Scientist: The target is a DUF3887 domain-containing protein from Acetobacteraceae: MKKLMCAGLTMAALTMVGLPAARAATSETALATTDMKQMLGAIAHPDYSAFVAPASDGFKASVDSKKFEAQAQIIDSKIPLAQPYSVKFITTQKVGQFINYIFEVTLHNGDQVLTSLNLDAGKVAGFHLL

The starting antibody Fv, numbered sequentially along each chain, is: VH: QVQLVQSGAEVKKPGSSVKVSCKASGYTIRFYAISWVRQAPGQGLEYLGYIILGVGITNYNEKFKGRVTITADKSTSTAYMELSSLRSEDTAVYYCARRLGFLPPAGGLDVWGQGTMVTVSS VL: DVVMTQSPLSLPVTLGQPASISCRSSQSLEDLFGNNLLNWFQQRPGQSPRRLIYKASNRASGVPDRFSGSGSGTDFTLKISRVEAEDVGVYYCMQYFLQPHTFGQGTKLEIK

Computed backbone of the complex, before any changes:
């Protein structure tokens, strides 16, 4: 429930370290990857309900449903997610009590952008295009 | 205290390359971004791109695509920016700047290097 | 690329008086969460830039409270409530919503 849990849609550099952890971290990595794919898809073909479905109540409250489609179209103008892309998990980064999952998104033209999300009790509590 | 220390000034001929280093000290985290920004004499600031240290992922301003290469050495906490096929209009002070983590992002570019003057002349 | 336009480009100000610098973007800088992803930087003569403001209105650590940022969408303002001698320099806005990050042309603040 932090007001500062917000998306950076462009160069939001991330620092730092995910620990390679046991199979539990692998299970959460699979969840985070599924959620990242769903949320990117909901930006690519704007769908507010699909975007917030994996998210916590605090996250849902932070995303203005009335502005979502317009904001997604602005994102698409620079990060063309409506075209085919791939998502690859890179690593995790622990920041305080949160674990950030960092992904490499390879766009149709071969350009790469970073994205991240964090989970709190299995729900997306933060989402960033880096 | 966190500092970014850059390599010294360079004088280059047109058509050559320059490689500027940026070493972070006083701060040892595994992943952070170093961005590169330049400033021609008497002019404004221009963004070149970044690298995420630790993972090596880069992003470049399209204006410089094919001429700029940003790399890093994790063991020395040093980022490098190489600009090839230099022209007189590449004469500028080149800055590195750090972006602190992403949670919650503080807007980036919170620590700047001292700048490296690169002069391109015949 | 997002075009950032500052005005004025030159700003002579009497010591102790307020100053106001405008920055306009060619498209909205508002992210999915309603944050406006705009920085203000100060570059004193002969120095590297220094961040003053992030997210359009948040002061960076160590920045005096006479500096304030405001605005949303495409129109943003940096205000200095009382200009001091050390405020001389060039001020830049920068959008960090979309890559590449882009800067305004700069506003040179001088004491008259």
């Amino acid at each position: 429930m932090k007001k500062l849990m917000c998306a950076g849609l462009t160069m939001a550099a991330l620092t730092m370290v995910g620990l390679p952890a046991a199979r539990a971290a692998t299970s959460e990595t699979a969840l985070a990857t599924t959620d990242m794919k769903q949320m990117l898809g909901a930006i690519a073909h704007p769908d507010y309900s699909a975007f917030v479905a994996p998210a916590s109540d605090g996250f849902k409250a932070s995303v203005d449903s009335k502005k979502f489609e317009a904001q997604a179209q602005i994102i698409d103008s620079k990060i063309p997610l409506a075209q085919p892309y791939s998502v690859k998990f890179i690593t995790t980064q622990k920041v305080g009590q949160f674990i950030n999952y960092i992904f490499e998104v390879t766009l149709h033209n071969g350009d790469q952008v970073l994205t991240s999300l964090n989970l709190d009790a299995g729900k997306v509590a933060g989402f960033h295009l880096l | 205290q966190v500092q970014l220390v850059q390599s010294g000034a360079e004088v280059k001929k047109p058509g050559s390359s320059v490689k500027v280093s940026c070493k972070a000290s006083g701060y040892t985290i595994r992943f952070y971004a170093i961005s590169w920004v330049r400033q021609a004499p008497g002019q404004g600031l221009e963004y070149l791109g970044y690298i995420i240290l630790g993972v090596g992922i880069t992003n470049y301003n399209e204006k410089f695509k094919g001429r700029v290469t940003i790399t890093a050495d994790k063991s020395t906490s040093t980022a490098y920016m190489e600009l090839s096929s230099l022209r007189s209009e590449d004469t500028a002070v080149y800055y590195c700047a750090r972006r602190l983590g992403f949670l919650p992002p503080a807007g980036g570019l919170d620590v700047w290097g001292q700048g490296t003057m690169v002069t391109v002349s015949s | 690329d997002v075009v950032m336009t500052q005005s004025p480009l030159s700003l002579p100000v009497t010591l102790g008086q307020p100053a106001s610098i405008s920055c306009r973007s060619s498209q909205s800088l508002e992210d999915l969460f309603g944050n406006n992803l705009l920085n203000w930087f100060q570059q004193r003569p002969g120095q590297s830039p220094r961040r003053l403001i992030y997210k359009a209105s948040n002061r960076a650590s160590g920045v005096p409270d006479r500096f304030s940022g405001s605005g949303s969408g495409t129109d943003f303002t940096l205000k200095i409530s009382r200009v001091e001698a050390e405020d001389v320099g060039v001020y830049y806005c920068m959008q960090y919503f979309l890559q590449p990050h882009t800067f305004g042309q700069g506003t040179k603040l001088e004491i008259k």

Colleague: All structures and binding changes here are computed, and none is confirmed by measurement.

Scientist: If leucine in place of H:Phe31 were the only difference from the start, would binding remain the same?

Colleague: No, it is predicted to increase, making this mutant the running best. In the first heavy-chain loop, phenylalanine rests against target Thr91, whereas leucine meets Ile102 and Gln93, with a backbone hydrogen bond to the latter. The pose shifts, bringing H:Ile29 and H:Arg30 to Gln93 too but breaking H:Lys65's salt bridge to target Asp111. A smaller, branched side chain may sit better here.

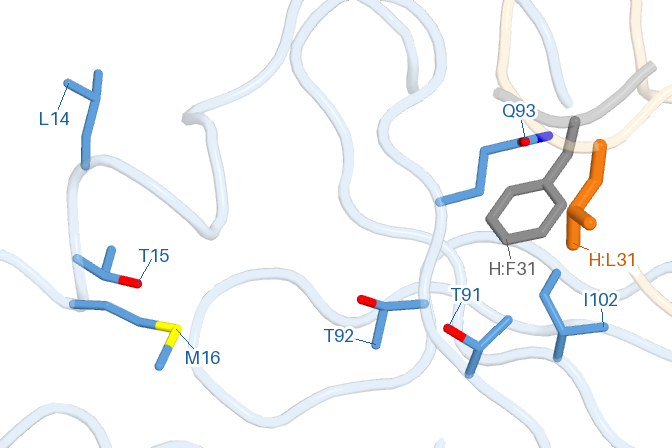
Leucine (orange) in place of H:Phe31 (gray), with target Thr91, Gln93 and Ile102 (blue). These views use one predicted model apiece and draw its polar contacts as dashes; the text goes by what most predictions agree on, which may be fewer bonds.

Scientist: Assume alanine in place of H:Ile29. Is binding predicted to drop?

Colleague: No, it is predicted to stay about level, so the running best stands. Alanine only grazes target Gln93, which isoleucine lies against, suggesting that this contact contributes little.

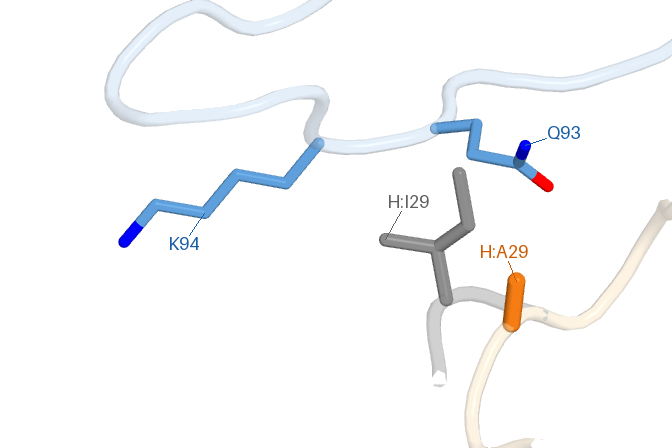
Alanine in place of H:Ile29, with target Gln93 and Lys94.

Scientist: Rate glutamine in place of both H:Leu31 and H:Phe102, with tryptophan in place of L:Gly34.

Colleague: Very harmful, by prediction. The mutant has no reliable pose, so its contacts are unknown. Polar glutamines may sacrifice hydrophobic packing on target Ile102 and Leu130, and tryptophan adds bulk where glycine has no lasting contact. No single substitution can be blamed.

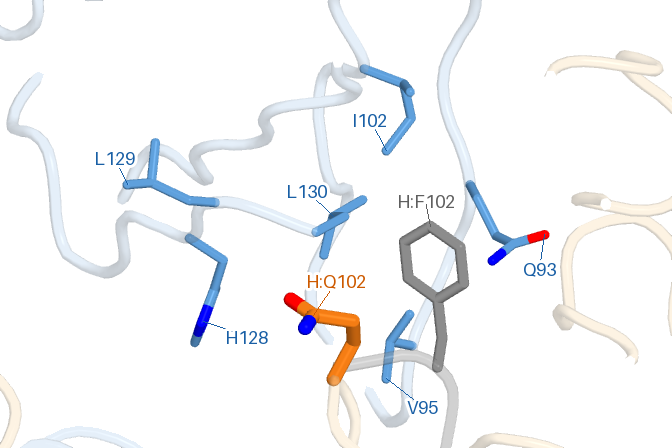
Glutamine in place of H:Phe102, overlaid on the earlier pose, with target Gln93, Ile102 and Leu130.

Scientist: If tyrosine in place of L:Leu98 were the only difference from the running best, would binding remain the same?

Colleague: No, it is predicted to decrease sharply. Either residue in this third light-chain loop touches target Ile74 and Lys78, but with tyrosine, neighbouring L:Phe97 loses Ile74. The ring may crowd its neighbour, though the contacts hardly explain so large a drop.

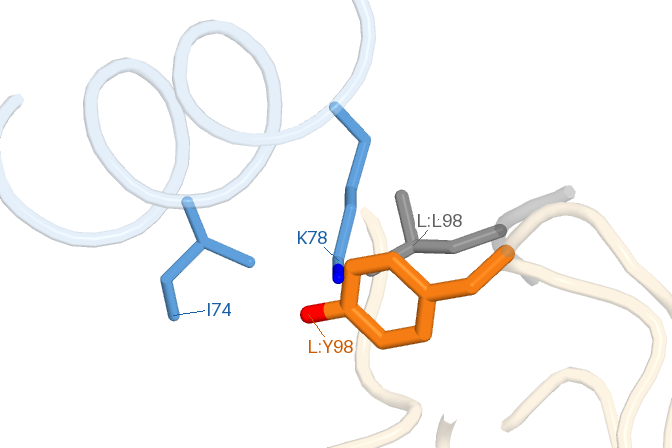
Tyrosine in place of L:Leu98, with target Ile74 and Lys78.

Scientist: Assume methionine in place of H:Leu31. Is binding predicted to drop?

Colleague: Yes, it is predicted to drop. Methionine keeps the contact with target Ile102 and the backbone hydrogen bond to Gln93, but no longer packs against Gln93. Leucine's branched shape probably fits better than a flexible chain.

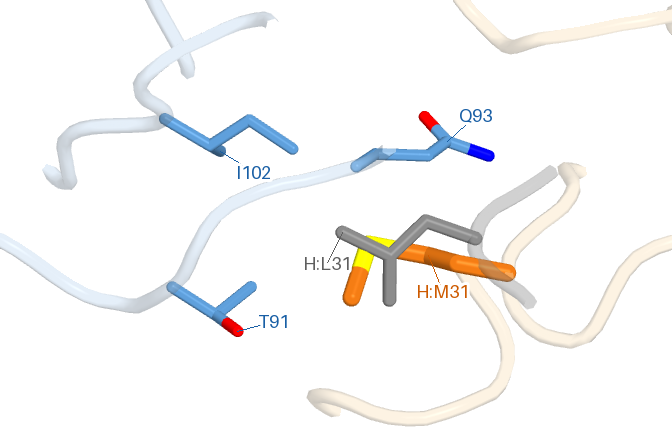
Methionine in place of H:Leu31, with target Thr91, Gln93 and Ile102.

Scientist: Rate glutamine in place of L:Phe33.

Colleague: Beneficial, by prediction, and it becomes the running best. In the first light-chain loop, phenylalanine lies against target Phe59, Ser62, Val63 and Phe127. Glutamine keeps Phe59 and hydrogen-bonds to Phe127's backbone, and satisfying that polar group may outweigh the lost packing. Elsewhere, H:Leu31 trades target Ile102 for Thr91, H:Arg30 loses its bond to Gln93, and L:Phe97 leaves Ile74.

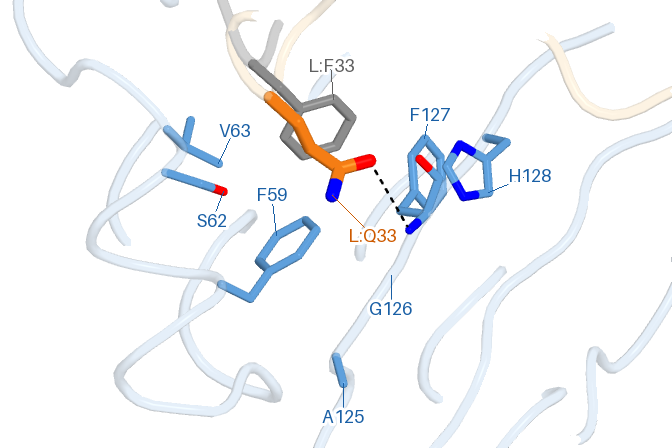
Glutamine in place of L:Phe33, with target Phe59, Ser62, Val63 and Phe127.

Scientist: With methionine in place of H:Phe102, aspartate in place of L:Gln27 and tryptophan in place of L:Leu32, would binding remain the same?

Colleague: No, it is predicted to decrease, despite new contacts. Methionine adds target Gln93, and aspartate forms a salt bridge with Lys78. Tryptophan keeps leucine's contacts in the target's hydrophobic pocket of Ile43, Phe51, Phe68 and Ile75 while reaching Phe59, Val63 and Phe127. However, L:Asp1 loses its own bridge to Lys78, and L:Asp31 its backbone hydrogen bond to target Gln71. The large ring might displace the loop, but its effect is not isolated.

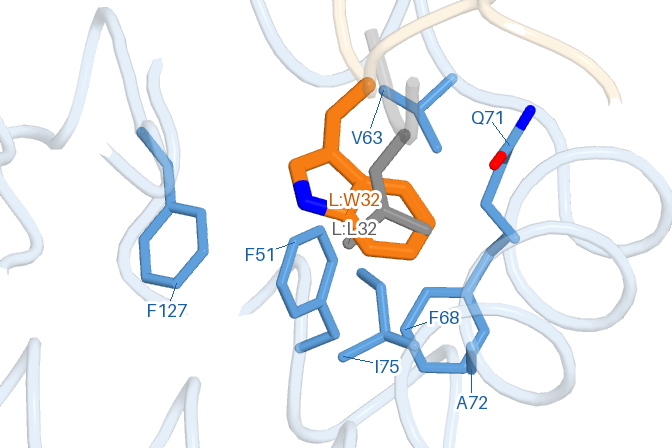
Tryptophan in place of L:Leu32, with target Phe51, Phe68, Ile75 and Phe127.

Scientist: Assume lysine in place of L:Asp31. Is binding predicted to drop?

Colleague: Yes, it is predicted to drop steeply. Aspartate makes that backbone bond to target Gln71, while lysine yields no dependable pose. Reversing the charge may unsettle the loop carrying L:Leu32.

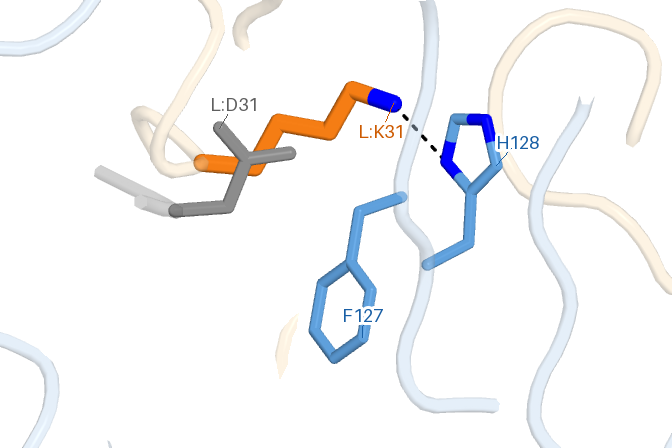
Lysine in place of L:Asp31, with target Phe127 and His128.

Scientist: Rate tyrosine in place of H:Val55, with proline in place of L:Gly34.

Colleague: Harmful, the predictions say. Tyrosine, in the second heavy-chain loop, meets target Ile90 as valine does, and proline, like glycine, only brushes Ser62. L:Gln33 gains hydrogen bonds to target Ser62 and His128, but L:Asp31 loses its Gln71 bond and H:Leu31 leaves Thr91. Either added bulk or a stiffer backbone could be responsible.

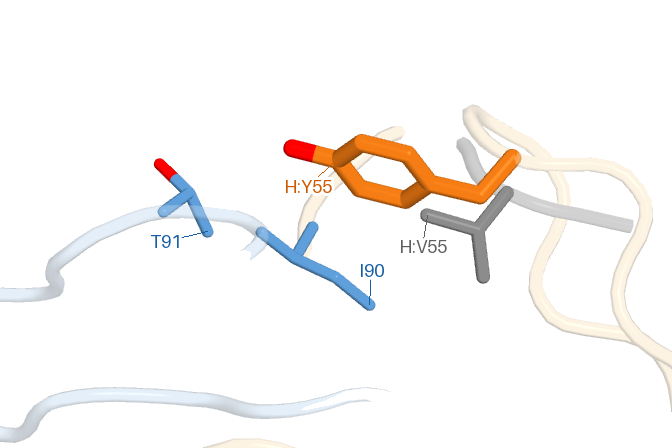
Tyrosine in place of H:Val55, with target Ile90 and Thr91.

Scientist: With leucine in place of H:Ile29, glutamate in place of H:Arg30 and proline in place of H:Gly101, would binding remain the same?

Colleague: No, it is predicted to increase, and all three enter the running best. The contacts do not explain why. Leucine gives up target Gln93, glutamate loses arginine's hydrogen bonds to Thr91 and Thr92, and proline merely skims Gln93. H:Leu31's contact with Thr91 and L:Asp31's bond to Gln71 also go. Proline might steady the third heavy-chain loop, but the credit belongs to the set.

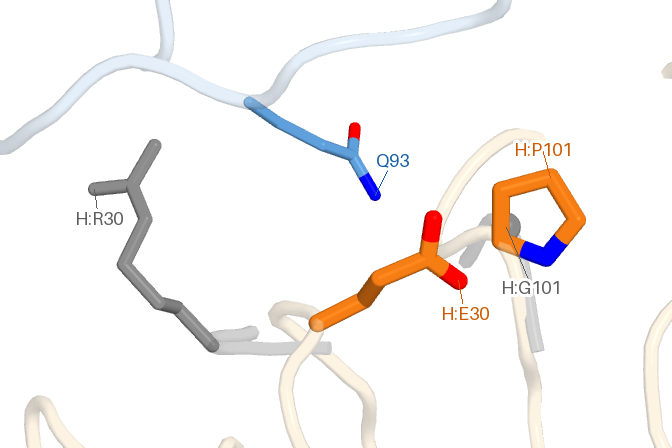
Glutamate in place of H:Arg30 and proline in place of H:Gly101, with target Gln93 and the old binder overlaid on the new pose.

Scientist: Assume tryptophan in place of H:Val55 and isoleucine in place of H:Arg99. Is binding predicted to drop?

Colleague: Yes, a drop is predicted. Tryptophan covers target Thr91 as well as Ile90, isoleucine loses arginine's faint touch on Leu130, and H:Leu31's backbone bond to Gln93 disappears. Both mutants with an aromatic replacing H:Val55 fare worse, though each carries another substitution.

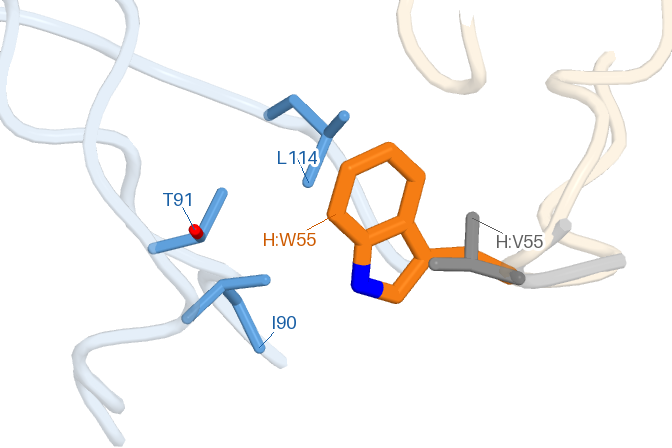
Tryptophan in place of H:Val55, with target Ile90, Thr91 and Leu114 and the old binder overlaid on the new pose.

Scientist: Rate isoleucine in place of L:Leu32.

Colleague: Very harmful, as modelled. Isoleucine stays in the target's pocket and gains Val63 but loses Gln71 and Phe127, while H:Leu103 comes off target His128. Branching nearer the backbone probably alters the fit, so hydrophobicity alone seems insufficient.

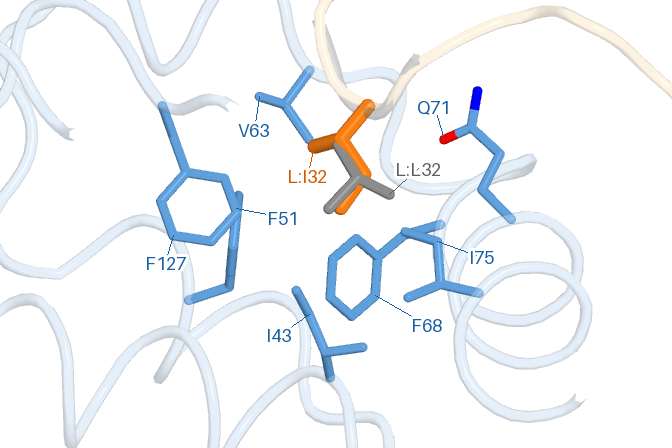
Isoleucine in place of L:Leu32, with target Ile43, Phe51, Phe68, Gln71 and Phe127.

Scientist: If lysine in place of L:Glu30 were the only difference from the running best, would binding remain the same?

Colleague: No, it is expected to decrease greatly. Glutamate forms a salt bridge with target Lys67 and a backbone hydrogen bond to Gln71. Lysine loses both and puts a positive charge beside Lys67, a likely repulsion that new heavy-chain contacts with target Asn100 and Gln112 apparently cannot offset.

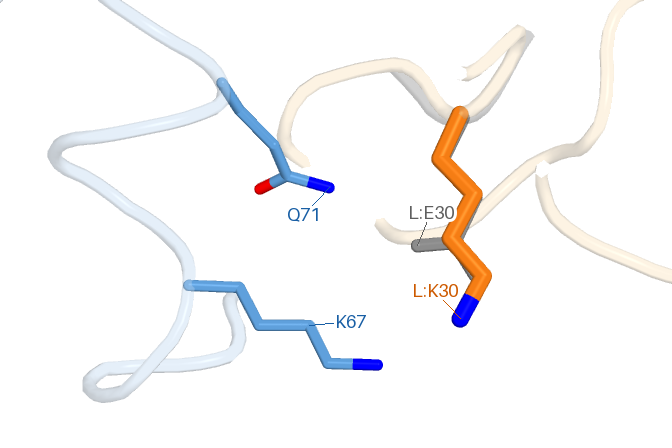
Lysine in place of L:Glu30, with target Lys67 and Gln71.

Scientist: Assume valine in place of L:Leu29 and tyrosine in place of L:Phe97. Is binding predicted to drop?

Colleague: No, it is predicted to rise, giving a new running best. Neither leucine nor valine steadily touches the target, while the aromatic ring moves from target Ile75 to Leu129. The backbone bond to Gln71 passes from L:Glu30 to L:Asp31, and H:Leu31 loses its bond to Gln93. The light-chain loops may settle better, through either substitution or both.

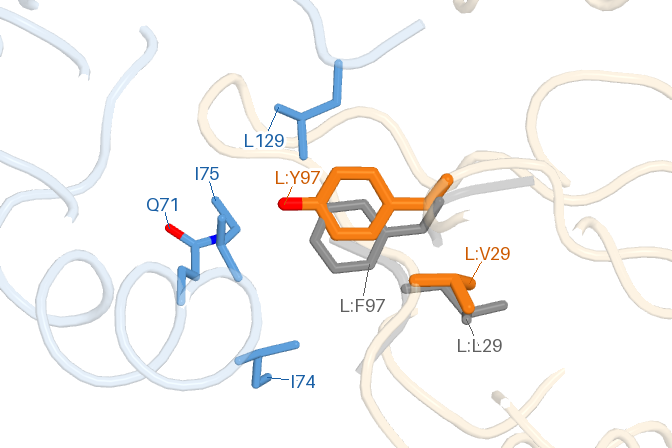
Tyrosine in place of L:Phe97 and valine in place of L:Leu29, with target Gln71, Ile75 and Leu129.

Scientist: Which design is best overall?

Colleague: That mutant, which is predicted to bind far better than the start. It carries H:Leu29, H:Glu30, H:Leu31, H:Pro101, L:Val29, L:Gln33 and L:Tyr97: VH: QVQLVQSGAEVKKPGSSVKVSCKASGYTLELYAISWVRQAPGQGLEYLGYIILGVGITNYNEKFKGRVTITADKSTSTAYMELSSLRSEDTAVYYCARRLPFLPPAGGLDVWGQGTMVTVSS VL: DVVMTQSPLSLPVTLGQPASISCRSSQSVEDLQGNNLLNWFQQRPGQSPRRLIYKASNRASGVPDRFSGSGSGTDFTLKISRVEAEDVGVYYCMQYYLQPHTFGQGTKLEIK

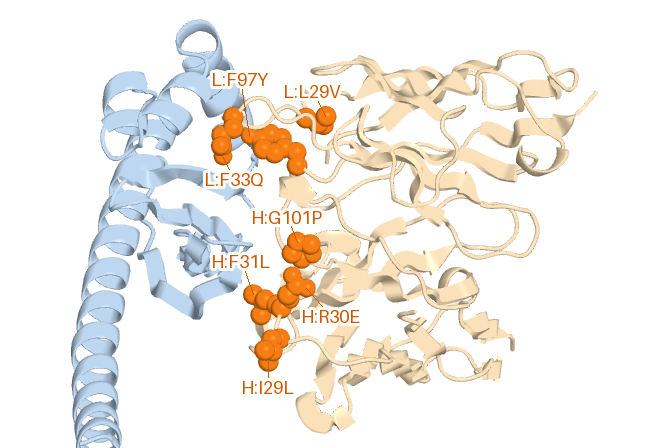
The final complex, with the target pale blue, the binder pale orange and the substituted side chains as orange spheres.

Scientist: What does this target want from a binder?

Colleague: The predictions favor a first light-chain loop with L:Leu32 in the hydrophobic pocket, acidic L:Glu30 facing target Lys67, L:Asp31 beside Gln71, and polar L:Gln33 reaching Phe127's backbone. On the target's strands, they favor hydrophobic packing: branched H:Leu31 on Gln93, H:Val55 and H:Ile57 around Ile90, Thr91 and Leu114, H:Phe102 through H:Pro105 across Ile102, His128 and nearby Leu130, and L:Tyr97 on Leu129.

They disfavor lysine in place of L:Glu30 or L:Asp31, isoleucine in place of L:Leu32, tyrosine in place of L:Leu98 and methionine in place of H:Leu31. Less certainly, they disfavor large rings replacing L:Leu32 or H:Val55. Matching shape and charge appears to matter more than adding contacts.